# Shaping a minibinder against a phage protein

We begin with a 93-residue minibinder that lies across the strands of a phage protein and reaches the loops around them.

Here is the target: MDRTRLANIAADITLKHFFTDNDVSVISRNFENGDYAVLIKHVDPRYEYGYEYMGIYNFNSVEVAKERHKIMLEVMAGERLIPDE

And here is the starting binder: MKIKVKAKFKGEEEWKEGPLAIDAAGEENRKEAIAPLEIRNPGESPKDALIEEFLVINTDIPPEEIVEQAAEKIKEMFPDKIEEVEAEVEDKN

Folding the sequences together gives this model.
Amino acid sequence: MDRTRLANIAADITLKHFFTDNDVSVISRNFENGDYAVLIKHVDPRYEYGYEYMGIYNFNSVEVAKERHKIMLEVMAGERLIPDE
Amino acid sequence: MKIKVKAKFKGEEEWKEGPLAIDAAGEENRKEAIAPLEIRNPGESPKDALIEEFLVINTDIPPEEIVEQAAEKIKEMFPDKIEEVEAEVEDKN
Repeated sequence: MDRTRLANIAADITLKHFFTDNDVSVISRNFENGDYAVLIKHVDPRYEYGYEYMGIYNFNSVEVAKERHKIMLEVMAGERLIPDE
Repeated sequence: MKIKVKAKFKGEEEWKEGPLAIDAAGEENRKEAIAPLEIRNPGESPKDALIEEFLVINTDIPPEEIVEQAAEKIKEMFPDKIEEVEAEVEDKN
């Protein structure tokens, strides 16, 4: 997936995060191997460990990125949990 | 897979614990995983985590070697805080 697409997704998630009442953090970062991502961390007692992460990475396909973008927005809206998969 | 991590902090007797989540981030051909780690006091909230970090883990090796790699990396990343690390694959019963 190209850098501009991921940047647009990260911007959309960050913008919508400010209108969210759920315990969700947005994380944009680089990793030591040169990969980079936007992630959410959702804190909720329904998770086994009380939280889960979901990320969209530079190496994801456009198809995976679109599906995860949709899921992240639903989680932020309180409509679902991050899936185990 | 998830790896159960236990860490003994320097100057403390009680071991801390938490998961390291190994997944392929939706891509099956990856040789490396970006793995979130959280370590906290037993029974405490994830908001009180003592360590939160992401590890880059080589997954192109047997599971027992992935576990050993993880323990070594955690100890190396936090040499001033962590004295010992134990790790094992988490069984789902």

The binder's third and fourth strands cover a surface rich in aromatic rings, including target Phe31, Tyr51 and Tyr53, and pair glutamates with target Arg29 and Lys41. At one end, a binder loop meets target Tyr57, Phe59 and Asn60. At the other, several binder side chains gather around target Tyr49.

Every structure and change in binding here is computed, not measured. Each round makes substitutions in the best design so far, which we call the incumbent.

## The strands and their neighbours

In round one, binder Ala21→Lys yields a design predicted to grip the target about as firmly as the incumbent. The alanine, on the second strand, has no lasting partner, while lysine forms a salt bridge with target Glu52. Perhaps the pairing only just repays the cost of drawing both charges out of water. We keep alanine.

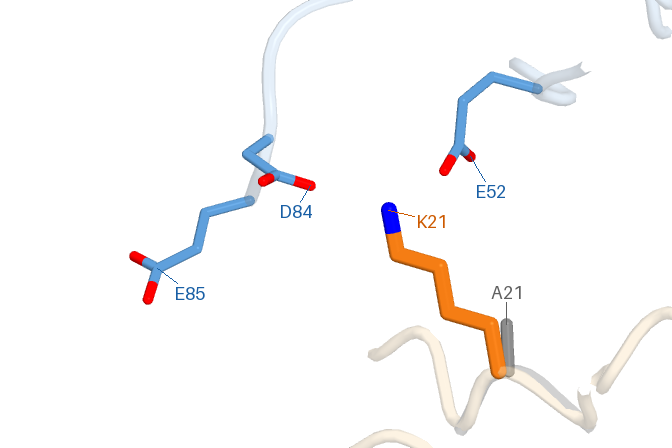
Binder Ala21→Lys, with the old side chain gray, the new one orange, and target Glu52, Asp84 and Glu85 blue. In every panel, a dashed line is a polar contact in that particular model; the text counts only contacts that most of the models share.

Round two combines Glu38→Asp on the binder's third strand with Glu53→Leu and Phe54→Tyr on its fourth, and is predicted to be very detrimental to binding. Asp38 keeps the salt bridge to target Lys41, but Leu53 loses the one to target Arg29. Tyr54 exchanges target Leu39 for Ile27 and brings a hydroxyl into largely nonpolar surroundings. Either the lost bridge or the hydroxyl could hurt, and the set is dropped.

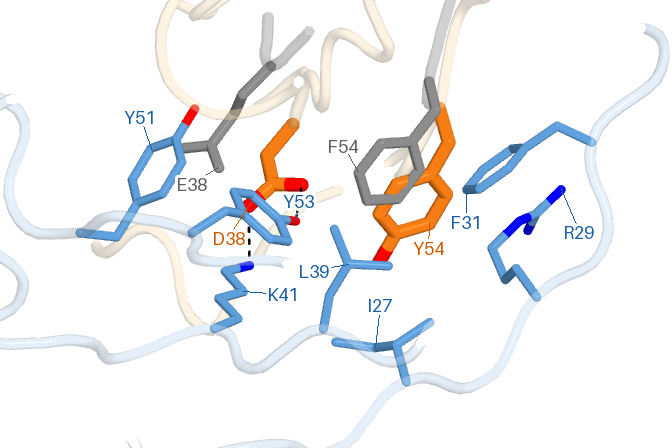
Binder Phe54→Tyr and Glu38→Asp, with target Arg29, Phe31, Leu39, Lys41 and Tyr53.

Round three's variant, with binder Glu27→Gln, Glu52→Leu and Phe54→Ile, is expected to bind less tightly than the incumbent. In the loop, Gln27 lets go of target Phe59, Asn60 and Ser61, and nearby binder Ala25 also disengages. On the fourth strand, Leu52 cannot form the salt bridge to target Lys41, and the smaller Ile54 no longer reaches target Tyr53. We cannot apportion the blame, and we keep none of them.

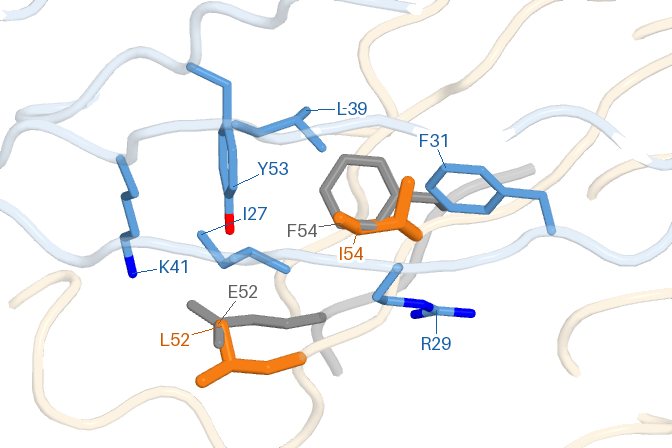
Binder Phe54→Ile and Glu52→Leu, with target Phe31, Leu39, Lys41 and Tyr53.

In round four we examine binder Glu52→Gly, Glu53→Gly and Phe54→Asp, and the computed result is a large loss in binding. The complex is too uncertain for us to read new contacts. The old side chains supply bridges to target Lys41 and Arg29 and a ring against target Phe31 and Leu39. Flexible glycines and a charge facing that oily patch plausibly undermine both strand and interface. The incumbent stays.

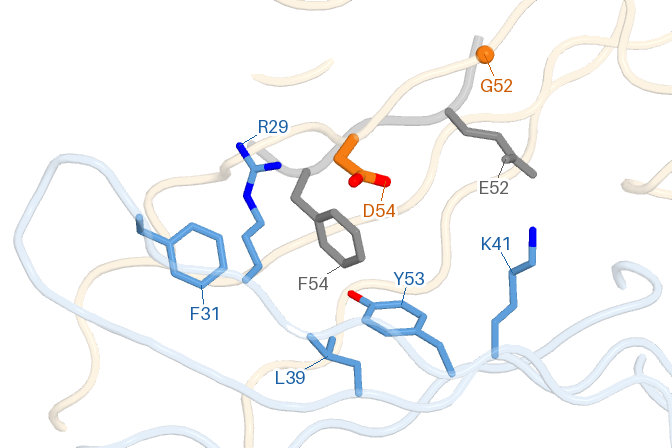
Binder Phe54→Asp and Glu52→Gly, with target Arg29, Phe31, Leu39, Lys41 and Tyr53.

Introduced into the binder in round five, Pro19→Ile, Lys47→Asn and Val56→Pro improve predicted binding. On the second strand, Pro19 touches target Tyr49 and Tyr51, whereas Ile19 here touches only Tyr49. Loop residue Asn47 replaces a salt bridge to target Asp23 with a hydrogen bond, and Pro56, on the fourth strand, leaves target Glu32 and Asn33.

Meanwhile, binder Ala24 settles against target Tyr53 and forms a backbone-to-backbone hydrogen bond with target Gly55. The benefit may lie in this reseating, though no single substitution can claim it. All three go forward.

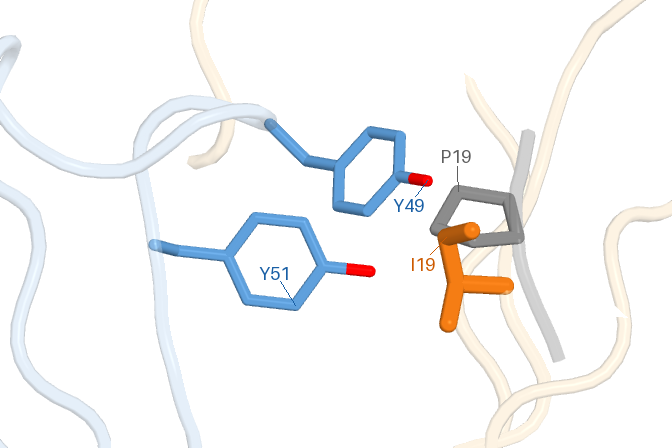
Binder Pro19→Ile, with target Tyr49 and Tyr51.

When binder Glu38→Leu is made in round six, modelled affinity climbs sharply. The glutamate pairs with target Lys41 and rests on Tyr51. Leucine gives up the salt bridge and lies against both target Tyr51 and Tyr53, while binder Arg40 also comes to rest on Tyr51. This substitution acts alone, which suggests that covering these rings with a nonpolar side chain is worth more than the charge pair. Leu38 joins the incumbent.

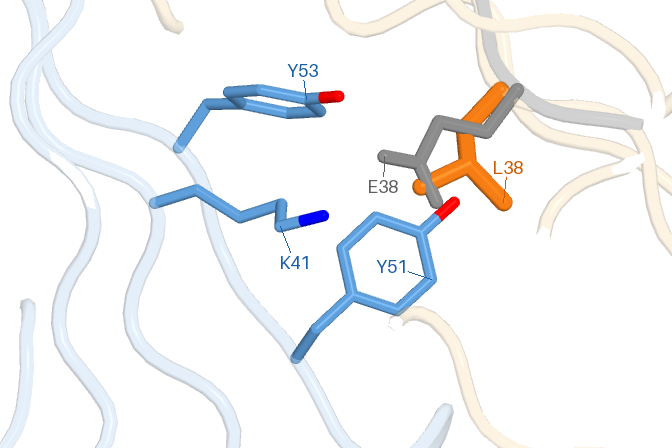
Binder Glu38→Leu, with target Lys41, Tyr51 and Tyr53.

## The loops flanking the third strand

In round seven, binder Glu32→Val yields a design whose predicted grip is about as firm as the incumbent's. The loop glutamate touches and hydrogen-bonds to target Asn33, while valine finds no regular partner. That bond seems to add little, perhaps because water serves equally well. Glu32 stays.

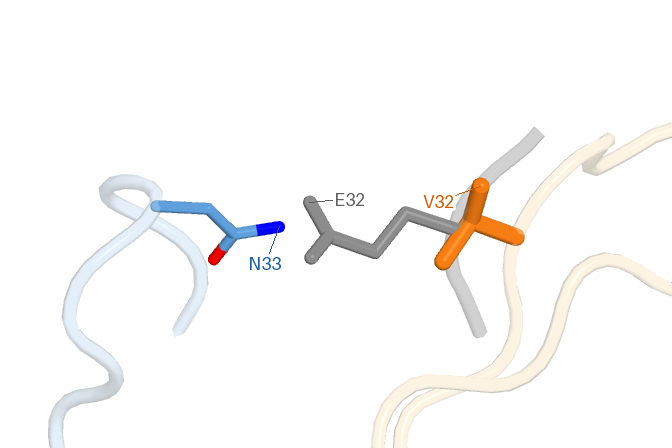
Binder Glu32→Val, with target Asn33.

Round eight's binder substitutions, Ala21→Lys, Glu27→Pro and Arg30→Tyr, are predicted to be detrimental to binding. Both loop positions, 27 and 30, remain against target Phe59. Where Ala21 only grazes target Tyr53, lysine bonds to its backbone and pairs with target Glu52. Yet binder Ala24 loses its hold on target Tyr53 and Gly55, which may outweigh the new polar contacts. We leave this set behind.

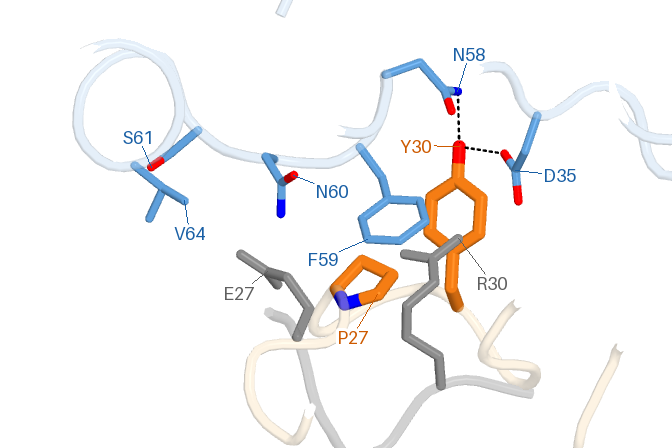
Binder Arg30→Tyr and Glu27→Pro, with target Asp35, Phe59, Asn60 and Val64.

The binder Ala24→Tyr variant of round nine is computed to bind less tightly than the incumbent. Alanine fits against target Tyr53 while its backbone bonds to target Gly55 and Arg68. Tyrosine keeps none of this, and neighbouring binder Ala25 comes off target Tyr57. The ring is probably too bulky for a place where the backbones approach so closely. Alanine remains.

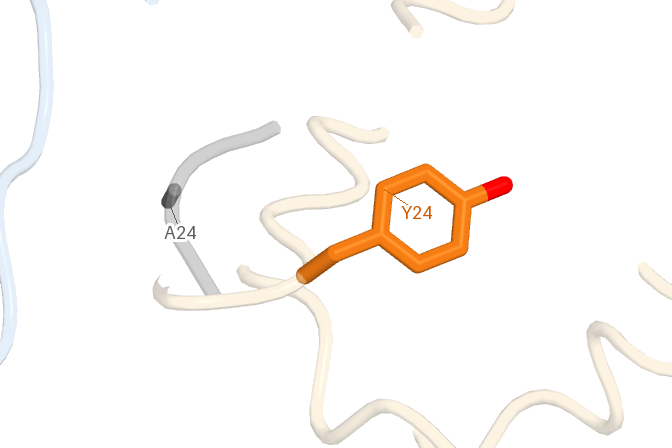
Binder Ala24→Tyr, with the old binder laid onto the new pose and no target residue near enough to draw.

For round ten we examine the binder loop substitutions Glu32→Gly, Pro46→Phe and Asn47→Gly, and the prediction is a heavy loss in binding. Pro46 nestles against target Val43 and Tyr51, its backbone bonded to Lys41, whereas phenylalanine lies on target Tyr49 instead. The glycines give up hydrogen bonds to target Asn33 and Asp23. Replacing a rigid proline and putting glycine beside it may loosen a well-fitted loop. Nothing is retained.

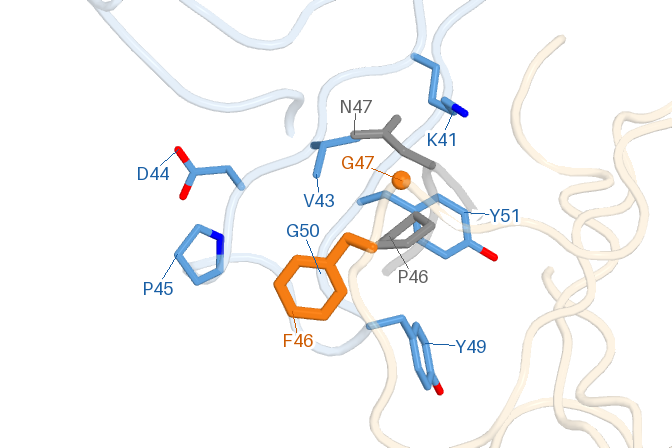
Binder Pro46→Phe and Asn47→Gly, with target Lys41, Val43, Tyr49 and Tyr51.

## The tyrosine surface and its rim

Introduced in round eleven, binder Arg30→Met, Leu38→Asn and Lys92→His impair predicted binding. Met30 still meets target Phe59. Near the binder's end, Lys92 only brushes target Asp84, while histidine bonds to target Glu48. Asn38 still touches target Tyr51 and Tyr53 and even hydrogen-bonds to the latter. The contacts alone do not explain the decline, although a polar group displacing leucine is a reasonable suspect after round six. The incumbent stands.

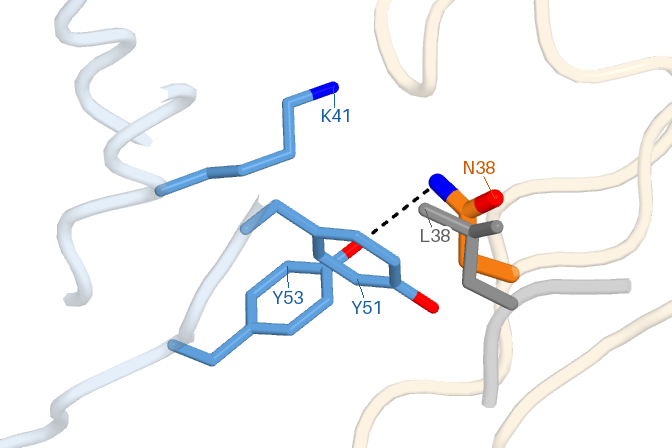
Binder Leu38→Asn, with target Lys41, Tyr51 and Tyr53.

When binder Glu27→Pro, Arg30→Tyr and Pro36→Ala are made in round twelve, expected affinity falls steeply. Both loop positions stay on target Phe59, and Tyr30 adds a hydrogen bond to target Asp35. On the third strand, Ala36 keeps proline's contact with target Tyr53 but loses Leu39, and binder Ala24 again parts from target Tyr53 and Gly55. Thinner central packing and a shifted loop may both contribute. We discard the set.

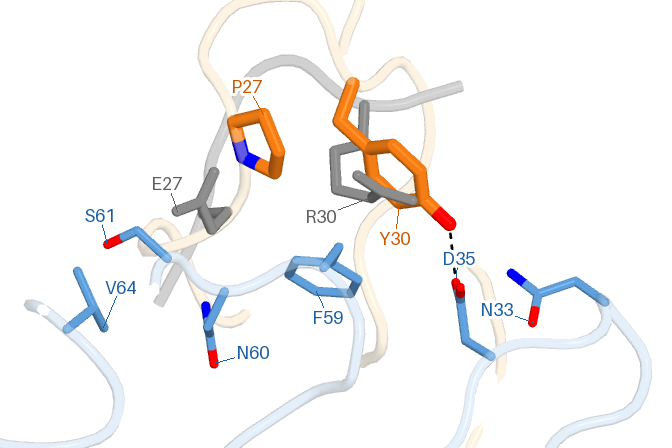
Binder Arg30→Tyr and Glu27→Pro, with target Asn33, Asp35, Phe59 and Val64.

In round thirteen, binder Asp23→Glu, Glu27→Pro and Met77→Lys yield a design predicted to grip more firmly than the incumbent. Loop residue Glu23 remains near the like-charged target Glu52 and approaches Asp84 as well, but gains a backbone hydrogen bond to target Arg68. Position 27 moves from target Phe59 to Val64, and helix position 77 has no lasting target contact before or after.

Proline may steady the loop, but it also appears in two less favorable combinations, so we cannot single it out. All three substitutions enter the incumbent.

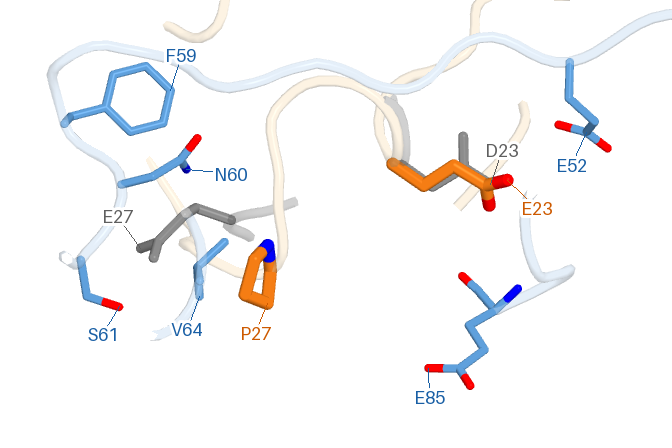
Binder Asp23→Glu and Glu27→Pro, with target Glu52, Phe59, Val64 and Glu85.

Round fourteen's binder Ala25→Ser is expected to be detrimental to binding. Alanine rests on target Tyr57 and bonds through its backbone to Asn60, and serine maintains neither contact. Even one added hydroxyl seems unwelcome in this close fit, and a new salt bridge from binder Glu23 to target Arg68 does not compensate. We keep Ala25.

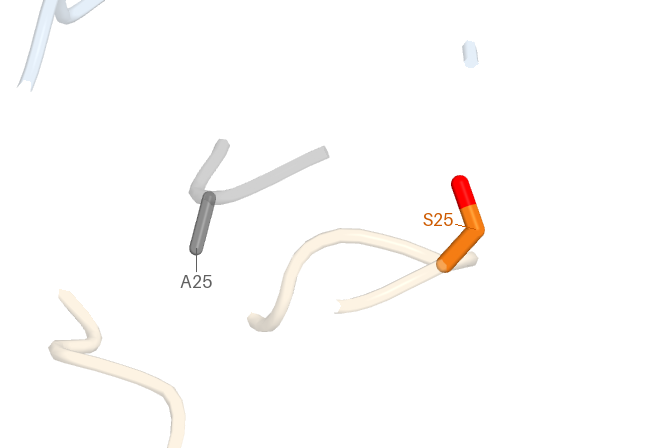
Binder Ala25→Ser, with the old binder laid onto the new pose and no target residue near enough to draw.

The round fifteen variant, binder Ala21→Lys, Glu23→Asp and Pro36→Ala, is modelled as binding less tightly than the incumbent. Lys21 gains a salt bridge to target Glu52, and Asp23 meets target Tyr57 and trades the backbone bond to Arg68 for a salt bridge. However, Ala36 loses target Leu39, and binder Ala24 releases target Tyr53 and Gly55. Better charge pairing apparently cannot replace that snug fit, and the incumbent is unchanged.

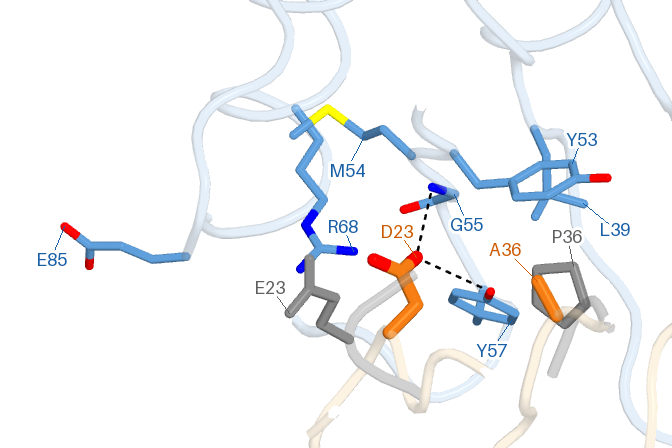
Binder Glu23→Asp and Pro36→Ala, with target Leu39, Tyr53, Gly55, Tyr57 and Arg68.

In round sixteen we examine binder Ala24→His, Ala35→Asp and Leu38→Ala, and find a large computed loss in binding. His24 loses alanine's contacts with target Tyr53, Gly55 and Arg68, as tyrosine does. On the third strand, Asp35 gives up a glancing touch on target Tyr57, and Ala38 reaches target Tyr51 but not Tyr53. Too much bulk at 24 and too little at 38 is a plausible reading. None is carried forward.

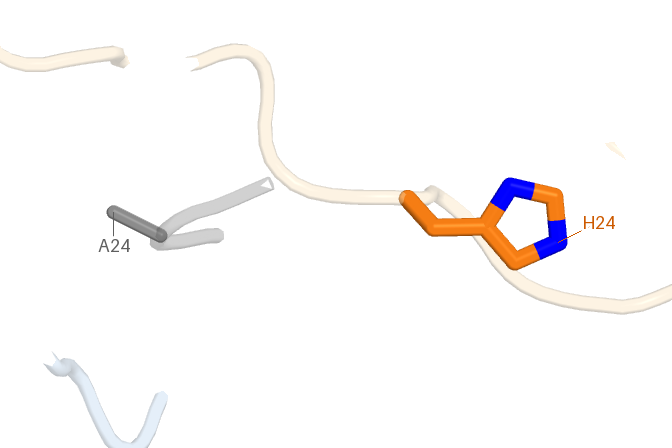
Binder Ala24→His, with the old binder laid onto the new pose and no target residue near enough to draw.

When binder Ala21→Lys, Ala25→Ser and Arg30→Tyr are made in round seventeen, predicted affinity drops far below the incumbent's. Lys21 again pairs with target Glu52, while Ser25 again abandons target Tyr57 and Asn60. Tyr30 stays on target Phe59 but offers Asp35 a hydrogen bond in place of arginine's salt bridge. Serine is unfavorable alone, and the other changes may deepen the loss. The incumbent holds.

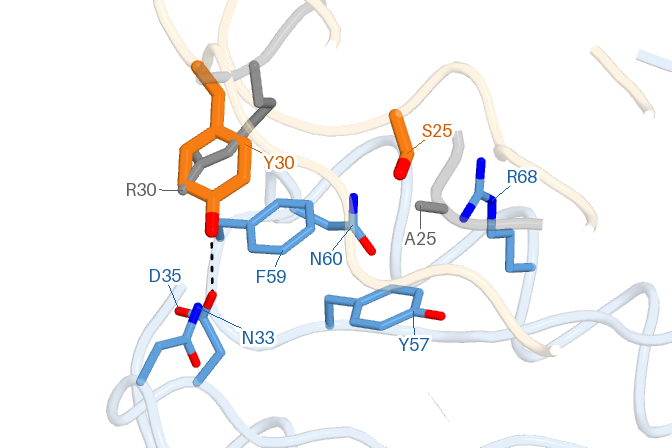
Binder Ala25→Ser and Arg30→Tyr, with the old binder laid onto the new pose beside target Asp35, Tyr57, Phe59 and Asn60.

## The whole interface

The best design overall comes from round thirteen. It carries Pro19→Ile, Asp23→Glu, Glu27→Pro, Glu38→Leu, Lys47→Asn, Val56→Pro and Met77→Lys, and is predicted to bind far better than the start, with a confidently modelled interface.

Here is its sequence: MKIKVKAKFKGEEEWKEGILAIEAAGPENRKEAIAPLLIRNPGESPNDALIEEFLPINTDIPPEEIVEQAAEKIKEKFPDKIEEVEAEVEDKN

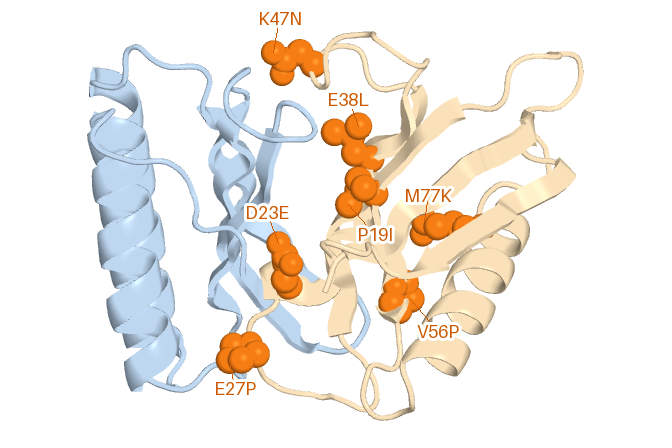
The final complex, with the target pale blue, the binder pale orange, and side chains that differ from the start as orange spheres.

So what does this target want? The predictions favor nonpolar cover for target Tyr51 and Tyr53, most clearly from leucine at binder position 38. They also favor small, nonpolar alanines at binder positions 24 and 25, where the loop backbone bonds to target Gly55, Arg68 and Asn60. Single substitutions support each of these choices.

More tentatively, because the evidence comes from combinations, they favor binder Phe54 against target Phe31 and Leu39, binder Pro36 against target Leu39 and Tyr53, and binder Pro46 against target Val43 and Tyr51. Around that core, the favored design pairs binder Glu52 with target Lys41 and binder Arg30 with target Asp35.

In the binder, the predictions discourage bulky rings at 24, a hydroxyl at 25, polar or very small side chains at 38, and stripping the fourth strand down to glycines and a charge. They show no reward for lysine at 21, despite its salt bridge. On this surface, they favor close nonpolar packing and a well-seated loop backbone over extra charge pairs.